# Side-chain requirements for an antibody Fv against a SiaC family protein

The site studied on this SiaC family regulatory phosphoprotein domain-containing protein posed a mixed chemical problem. Exposed tyrosines lay among small polar residues and an acidic stretch, so a binder had to cover aromatic surface while replacing the hydrogen bonds that polar groups lose on leaving water.

Target sequence: MEKIYIEPTRYTPEIYLDPDKGIISLKGKSYPENTFEFYEPIMKWIKEYSKNPKDTTTVNMEIVYFNSSTSKLFFNLLDILDEMRDKSKVIVNWIYDKENENAKEAGEDFVEDFPEMDIRLVEKDSLND

Starting Fv: VH: QVQLQESGPGLVKPSETLSLTCTVSGFSLKYLIAHWVRQAPGKGLEWLGVIIGQEITFYNTPFTSRLTISVDTSKNQFSLKLSSVTAADTAVYYCARQRKTYIRHWGQGTLVTVSS VL: EIVLTQSPDFQSVTPKEKVTITCRASQSVDTFVHWYQQKPDQSPKLLIKHTSKLASGIPSRFSGSGSGTDFTLTINSLEAEDAATYYCQQSLGFKFTFGQGTKLEIK

This is the structural model for those sequences.
């Protein structure tokens, strides 16, 4: 499998997918014009990776703003990772600024909806930028 | 304890610019997602636009040439400017705060009348 | 643009009756529909978020259902205080739209 790197834009996050290190990283803002089109290659990559994952998979999600369709996409992504736990130790870091109440609440929703996953709510101080 | 309060002139002359300010309290504006919505007398709610953070705006299509939404974090305010107003712009204007994907907090609304 | 069409525009109802209000979207909005109540001379108030989840402090006589293009707000046993105008709203993308509203009056 190939590494994927996608540069951030004003409306879409930075994406880093490393099959050799078992790293899935999304960082930035997510309100693409067409969420399916933007995330399709990323979701395909994750599905293929999940067939033969590394012993440990580290997922880093630091999303400042996202729309409703992205929120649903993230739940679908987490479903794949939850099912992959039979083959890989999955650690999900949901990273948010302590002043970002929307991001914090979204992370809490993920923890509630995926109670068996190791989802870590990683709070950052806004002064540590 | 979250509060949003609209302020501005209640009367604006045709062809001038309508300017409103929403003063907020009880939450940080750093990650604000805020909307302006209006309601003409006896009519329904009309979404005008959103500002996401301090820089990203989306406007309802009929208003893209006339509408500006901005944030002033130092004053805990966000603002609406609607240029070239006519009588059709007479409405109650609401500022509103989004939580997750829905509007959770609304201001009291302020009536703006466009008249000579 | 996603258009939301509510039905009926107006309904005169007797207390304790069941009331059903529909909202139809011009294209699929998945489950991203929210309902607001607006009483005369007041700001809108969130009733139901994400199709079917009651907002905090909302009585259980209110419920919501639907998906895709067809959504329903139900008031199981109408009370006098429920006389108001009800709006559906979609949040699929970055631009919101509201339905035209449904006014409920008490007979």
């Amino acid at each position: 499998m190939e590494k994927i790197y996608i540069e951030p834009t004003r409306y879409t996050p930075e994406i880093y997918l490393d099959p050799d290190k078992g790293i899935i990283s999304l960082k930035g803002k997510s309100y693409p014009e067409n969420t399916f089109e933007f995330y399709e290659p990323i979701m395909k990559w994750i599905k293929e990776y999940s067939k033969n994952p590394k012993d440990t998979t580290t997922v880093n999600m630091e999303i400042v703003y996202f729309n409703s369709s992205t929120s649903k996409l993230f739940f679908n992504l987490l479903d794949i990772l939850d099912e992959m736990r039979d083959k890989s130790k999955v650690i999900v870091n949901w990273i948010y600024d302590k002043e970002n109440e929307n991001a914090k609440e979204a992370g809490e929703d993920f923890v509630e909806d995926f109670p068996e996953m190791d989802i870590r709510l990683v709070e950052k101080d806004s002064l540590n930028d | 304890q979250v509060q949003l309060q609209e302020s501005g002139p209640g009367l604006v002359k045709p062809s001038e610019t309508l300017s409103l300010t929403c003063t907020v309290s009880g939450f940080s504006l750093k990650y604000l997602i805020a909307h302006w919505v209006r309601q003409a007398p006896g009519k329904g709610l009309e979404w005008l636009g959103v500002i996401i953070g301090q820089e990203i705006t989306f406007y309802n299509t009929p208003f893209t040439s006339r509408l500006t939404i901005s944030v002033d974090t130092s004053k805990n305010q966000f603002s609406l400017k609607l240029s070239s107003v006519t009588a059709a712009d007479t409405a109650v204007y609401y500022c509103a705060r989004q939580r997750k994907t829905y509007i959770r907090h609304w201001g009291q609304g302020t009536l703006v009348t466009v008249s000579s | 643009e996603i258009v939301l069409t509510q039905s009926p525009d107006f309904q005169s109802v007797t207390p304790k009756e069941k009331v059903t209000i529909t909202c139809r979207a011009s294209q699929s909005v998945d489950t991203f529909v929210h309902w607001y109540q607006q009483k005369p001379d007041q700001s809108p108030k969130l009733l139901i978020k994400h199709t079917s989840k009651l907002a905090s402090g909302i009585p259980s006589r209110f419920s919501g259902s639907g998906s895709g293009t067809d959504f329903t707000l139900t008031i199981n046993s109408l009370e006098a205080e429920d006389a108001a105008t009800y709006y559906c709203q979609q949040s699929l993308g970055f631009k919101f739209t509201f339905g035209q509203g449904t006014k409920l009056e008490i007979k």

All structures and binding effects described here were computed, not measured. Numbering is sequential along each chain. Binder residues carry the prefix VH or VL, and unprefixed residues belong to the target. Each mutant was made from, and compared with, the best design up to that point, termed the working design.

## 1. VL p.Asp30Tyr

VL Asp30, in CDR-L1, formed a salt bridge with Lys72. In the model, tyrosine left the binder about as sticky toward the target as before, and the edit was not kept. The ring lay against Phe36 and Lys72, while VL Leu92 gained contact with Ser69, plausibly offsetting the lost charge pair.

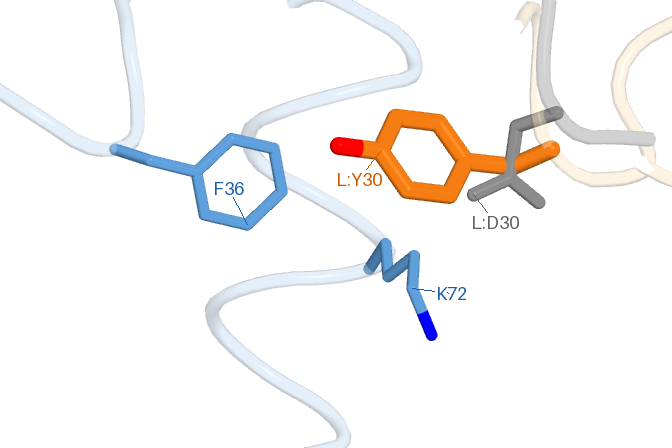
VL p.Asp30Tyr with Phe36 and Lys72, showing the old side chain in gray, the new one in orange and target residues in blue. In every panel, a dashed line is a polar contact in that particular model; the text counts only contacts that most of the models share.

## 2. VL p.Ser91Gly

VL Ser91, in CDR-L3, hydrogen-bonded to Ser68 through both backbone and side chain. The glycine mutant was expected to bind more weakly and was set aside. Only the backbone bond survived, suggesting that the hydroxyl mattered, although added loop flexibility may also have contributed.

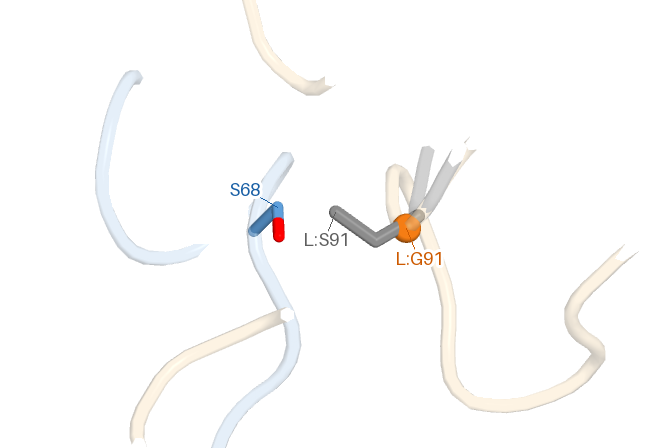
VL p.Ser91Gly with Ser68.

## 3. VH p.Tyr31Glu

VH Tyr31, in CDR-H1, nestled against Val64, Tyr65, Asp97, Glu99 and Asn100 and hydrogen-bonded to Asp97. Glutamate produced a large loss in predicted binding and was rejected. The complex could not be modelled reliably, but the edit probably removed extensive packing while placing a negative charge beside target carboxylates.

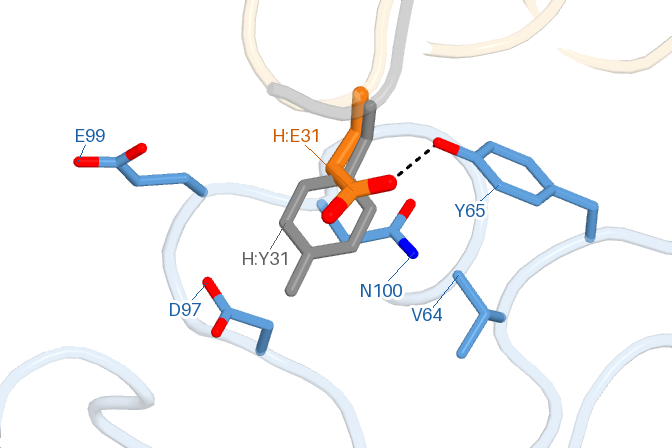
VH p.Tyr31Glu with Val64, Tyr65, Asp97, Glu99 and Asn100.

## 4. VH p.Ile52Asn

VH Ile52, in CDR-H2, rested on the target's Tyr31 and Tyr65. With asparagine, computed binding went down, so isoleucine stayed. The amide hydrogen-bonded to target Tyr31 and still touched Tyr65, but the salt bridge from VH Glu55 to Lys29 disappeared. These rings apparently favored a nonpolar partner.

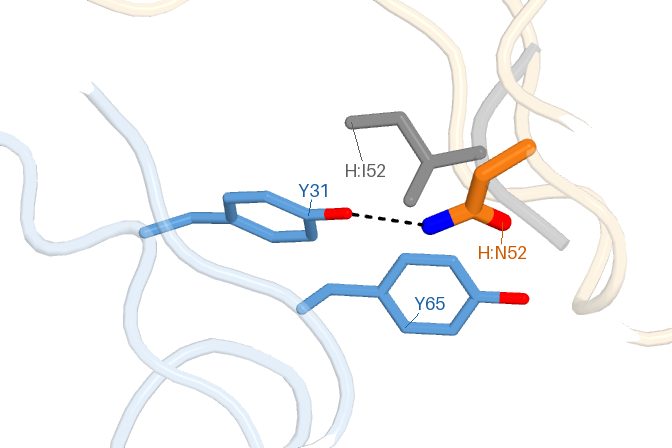
VH p.Ile52Asn with target Tyr31 and Tyr65.

## 5. VH p.Arg99Lys

VH Arg99, in CDR-H3, hydrogen-bonded to Asn102 and paired with Glu105. Predicted affinity was neither clearly raised nor lowered by lysine, and arginine was retained. Lysine formed salt bridges with Glu101 and Glu105, perhaps compensating for the lost hydrogen bond.

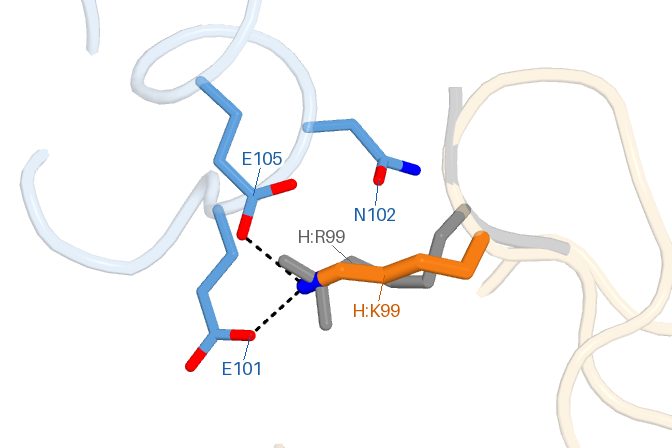
VH p.Arg99Lys with Glu101, Asn102 and Glu105.

## 6. VH p.Ser28Ile

VH Ser28, in CDR-H1, touched and hydrogen-bonded to Glu99. Once isoleucine was introduced, the modelled interaction weakened, and the edit was dropped. Isoleucine kept the contact without the bond, and salt bridges from VH Lys30 to Asp97 and VH Arg97 to Glu101 were lost. A branched hydrocarbon seemed to disturb this polar patch.

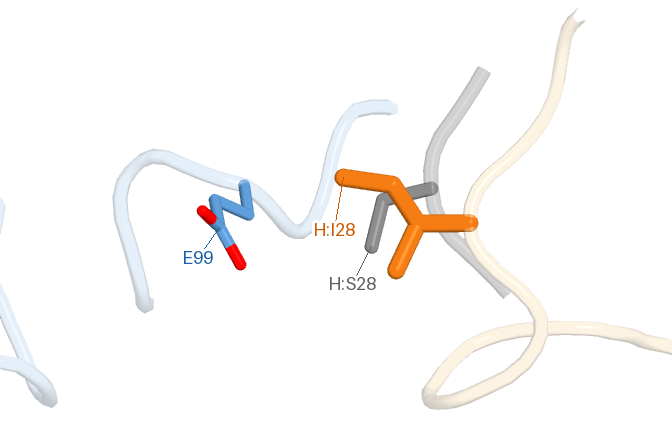
VH p.Ser28Ile with Glu99.

## 7. VL p.Ser91Asn

VL Ser91 engaged Ser68 through its backbone and hydroxyl. Asparagine rendered the binder stickier in the prediction, and this mutant became the working design. Both kinds of bond persisted, and the backbones of VL Leu92 and Ser69 became hydrogen-bonded, although VH Ile56 lost contact with Arg10. The amide may have held CDR-L3 in a more favorable position.

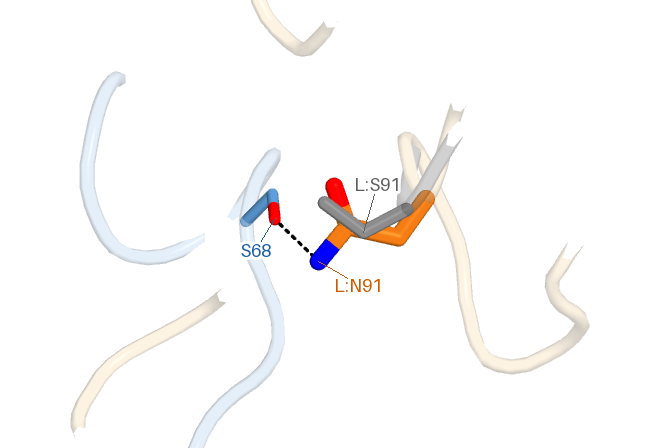
VL p.Ser91Asn with Ser68.

## 8. VH p.Thr101Leu

VH Thr101, in CDR-H3, lay against Ser68. The leucine mutant was expected to bind more tightly than the working design and replaced it. Leucine reached Asn67 as well as Ser68, and the VL Leu92 backbone gained a further hydrogen bond to Ser69. The larger side chain probably filled the space more completely.

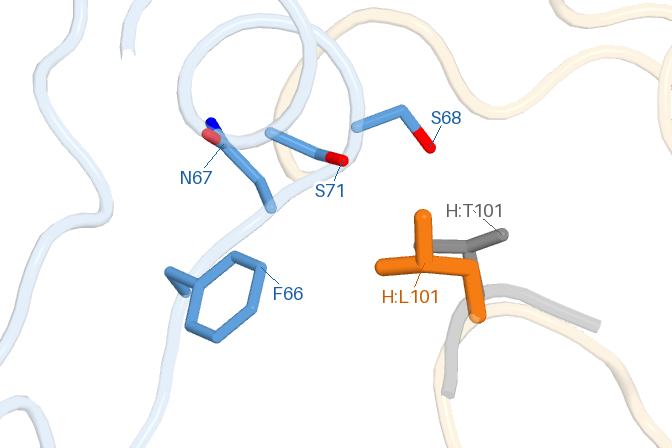
VH p.Thr101Leu with Phe66, Asn67, Ser68 and Ser71.

## 9. VL p.Asn91Ala

VL Asn91 held Ser68 through backbone and side-chain hydrogen bonds. Introduced into the working design, alanine produced a loss in computed binding and was discarded. It kept only the backbone bond, and VL Leu92 lost packing and a hydrogen bond with Ser69. As with glycine, the missing polar group was a likely cause.

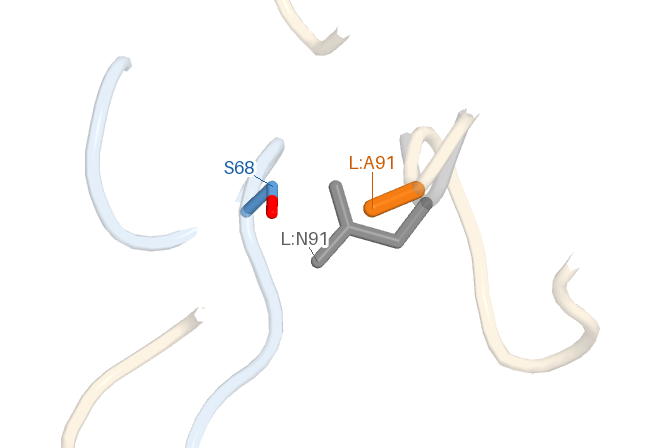
VL p.Asn91Ala with Ser68.

## 10. VH p.Ile56Leu

VH Ile56, in CDR-H2, contacted Tyr11 and Lys29. Predicted binding was essentially flat with leucine, and the working design stood. Leucine touched only Tyr11, suggesting that contact with Lys29 was dispensable here.

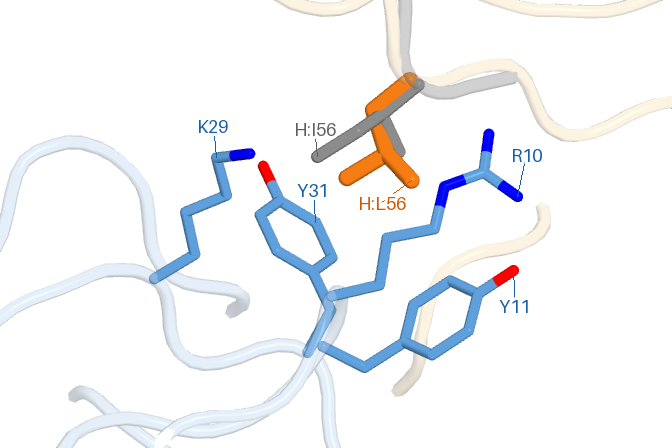
VH p.Ile56Leu with Arg10, Tyr11, Lys29 and Tyr31 of the target.

## 11. VL p.Asn91Gln

This edit lengthened VL Asn91, the hydrogen-bonding partner of Ser68, by one methylene. Predicted affinity was lowered, and asparagine was kept. Glutamine preserved the bonds to Ser68, but VL Leu92 lost packing and a hydrogen bond with Ser69, and VL Phe94 shifted from Glu33 to target Tyr31. The extra length probably displaced neighboring loop residues.

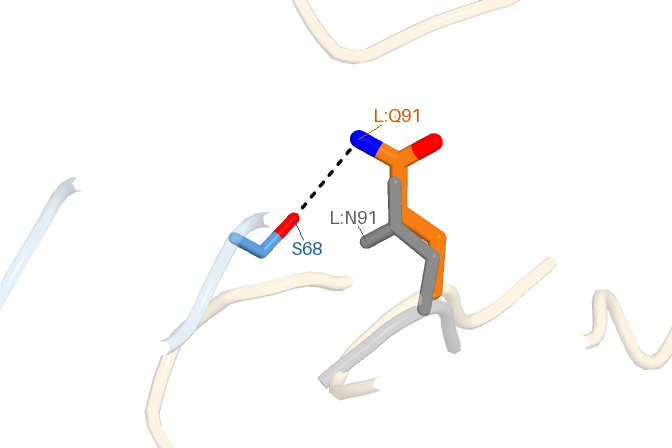
VL p.Asn91Gln with Ser68.

## 12. VH p.Arg99Leu

In the working design, VH Arg99 formed a salt bridge with Glu105. With leucine in its place, the modelled interaction persisted at about the same strength, and the edit was not adopted. Leucine lay against Glu101, Asn102 and Glu105, while VH Arg104 took over the salt bridge, which may explain why the charge could be spared.

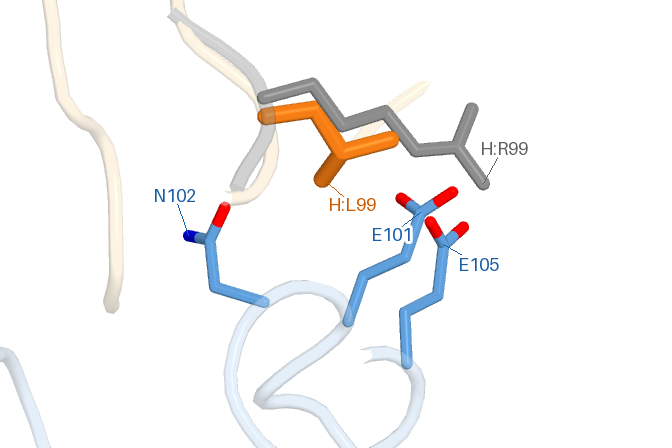
VH p.Arg99Leu with Glu101, Asn102 and Glu105.

## 13. VH p.Lys100Asn

VH Lys100, in CDR-H3, paired with Asp109, touched Glu105 and bonded to Asn102 through its backbone. Asparagine made the binder no more or less sticky to any clear degree in the model, so lysine remained. The mutant kept the Asn102 and Glu105 contacts, added Ala106 and hydrogen-bonded to Asp109. A neutral donor apparently could stand in for the charge.

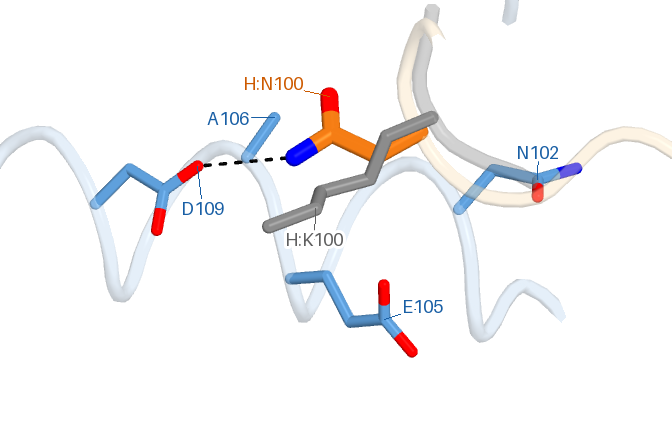
VH p.Lys100Asn with Asn102, Glu105, Ala106 and Asp109.

## 14. VH p.Ile56Tyr

VH Ile56 sat against Tyr11 and Lys29. The tyrosine mutant was expected to bind more weakly and was not carried forward. Its ring contacted Arg10 and Lys29, with a hydrogen bond to the latter, but missed Tyr11. Because isoleucine and leucine both reached Tyr11, that loss offered a plausible explanation.

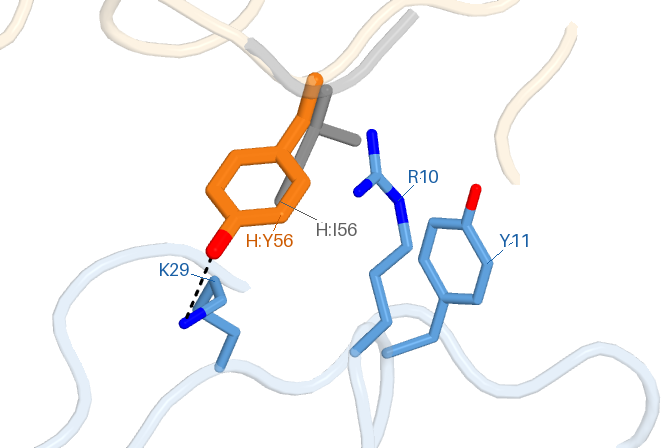
VH p.Ile56Tyr with Arg10, Tyr11 and Lys29.

## 15. VH p.Lys100Ser

VH Lys100 spanned Asn102, Glu105 and Asp109. Serine produced a loss in predicted binding and was rejected. It retained the Asn102 and Glu105 contacts but, unlike lysine and asparagine, did not engage Asp109, probably because it was too short.

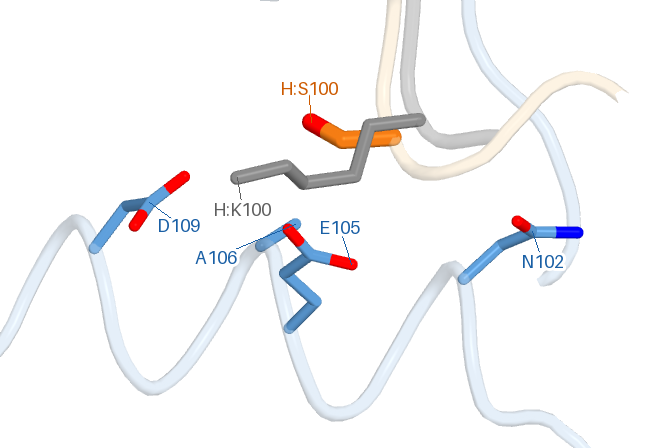
VH p.Lys100Ser with Asn102, Glu105, Ala106 and Asp109.

## 16. VL p.Phe94Asn

VL Phe94, in CDR-L3, leaned on Glu33. Computed binding went up with asparagine, and the edit was kept. The amide hydrogen-bonded to Asn67 and to the target backbone at Tyr31 and Pro32, and also packed against that tyrosine. Satisfying these polar groups likely outweighed the loss of the ring and of the contact between VH Leu101 and Asn67.

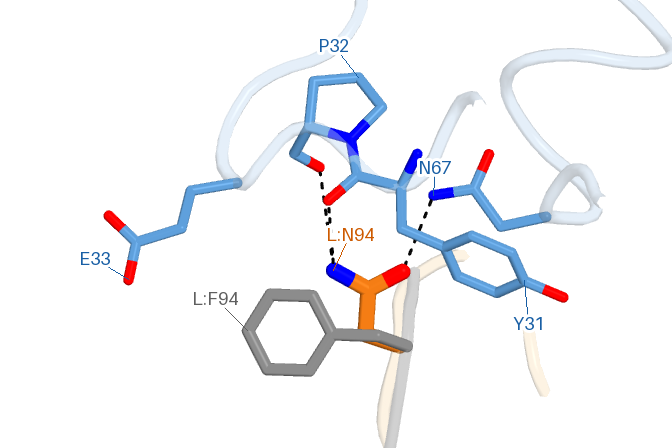
VL p.Phe94Asn with target Tyr31, Pro32, Glu33 and Asn67.

## The resulting design and the preferences of the site

The best design carried VH p.Thr101Leu + VL p.Ser91Asn + VL p.Phe94Asn and was predicted, with a confidently modelled interface, to bind far better than the starting Fv.

Final Fv: VH: QVQLQESGPGLVKPSETLSLTCTVSGFSLKYLIAHWVRQAPGKGLEWLGVIIGQEITFYNTPFTSRLTISVDTSKNQFSLKLSSVTAADTAVYYCARQRKLYIRHWGQGTLVTVSS VL: EIVLTQSPDFQSVTPKEKVTITCRASQSVDTFVHWYQQKPDQSPKLLIKHTSKLASGIPSRFSGSGSGTDFTLTINSLEAEDAATYYCQQNLGNKFTFGQGTKLEIK

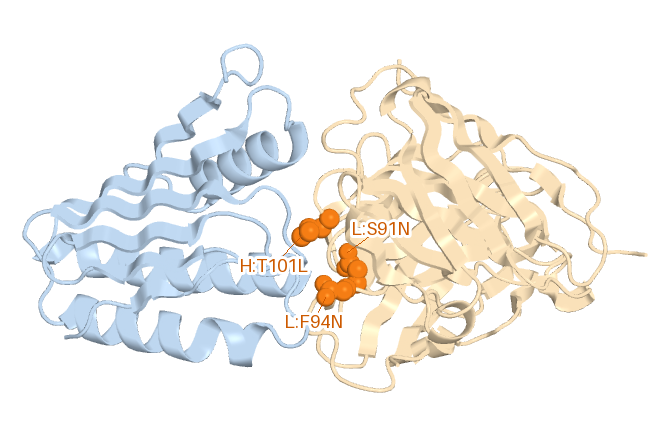
The whole final complex, with the target in pale blue, the binder in pale orange and side chains that differ from the start as orange spheres.

The predictions favored an interface built on VH Tyr31, with nonpolar residues against the target's tyrosines: isoleucine at VH 52 and isoleucine or leucine at VH 56. VH Ile33 and VH Phe58 also covered these rings but were not varied. Around Asn67 and Ser68, the models preferred leucine at VH 101 and asparagine at both VL 91 and VL 94. VH 100 did best with a donor able to reach Asp109, whereas VH 99 and VL 30 tolerated the changes in character that were tried.

The predictions argued most strongly against glutamate at VH 31. They also disfavored a branched hydrocarbon at VH 28, an amide at VH 52, a bulky ring at VH 56, serine at VH 100, and VL 91 residues that either lacked a polar side chain or extended beyond the reach of asparagine.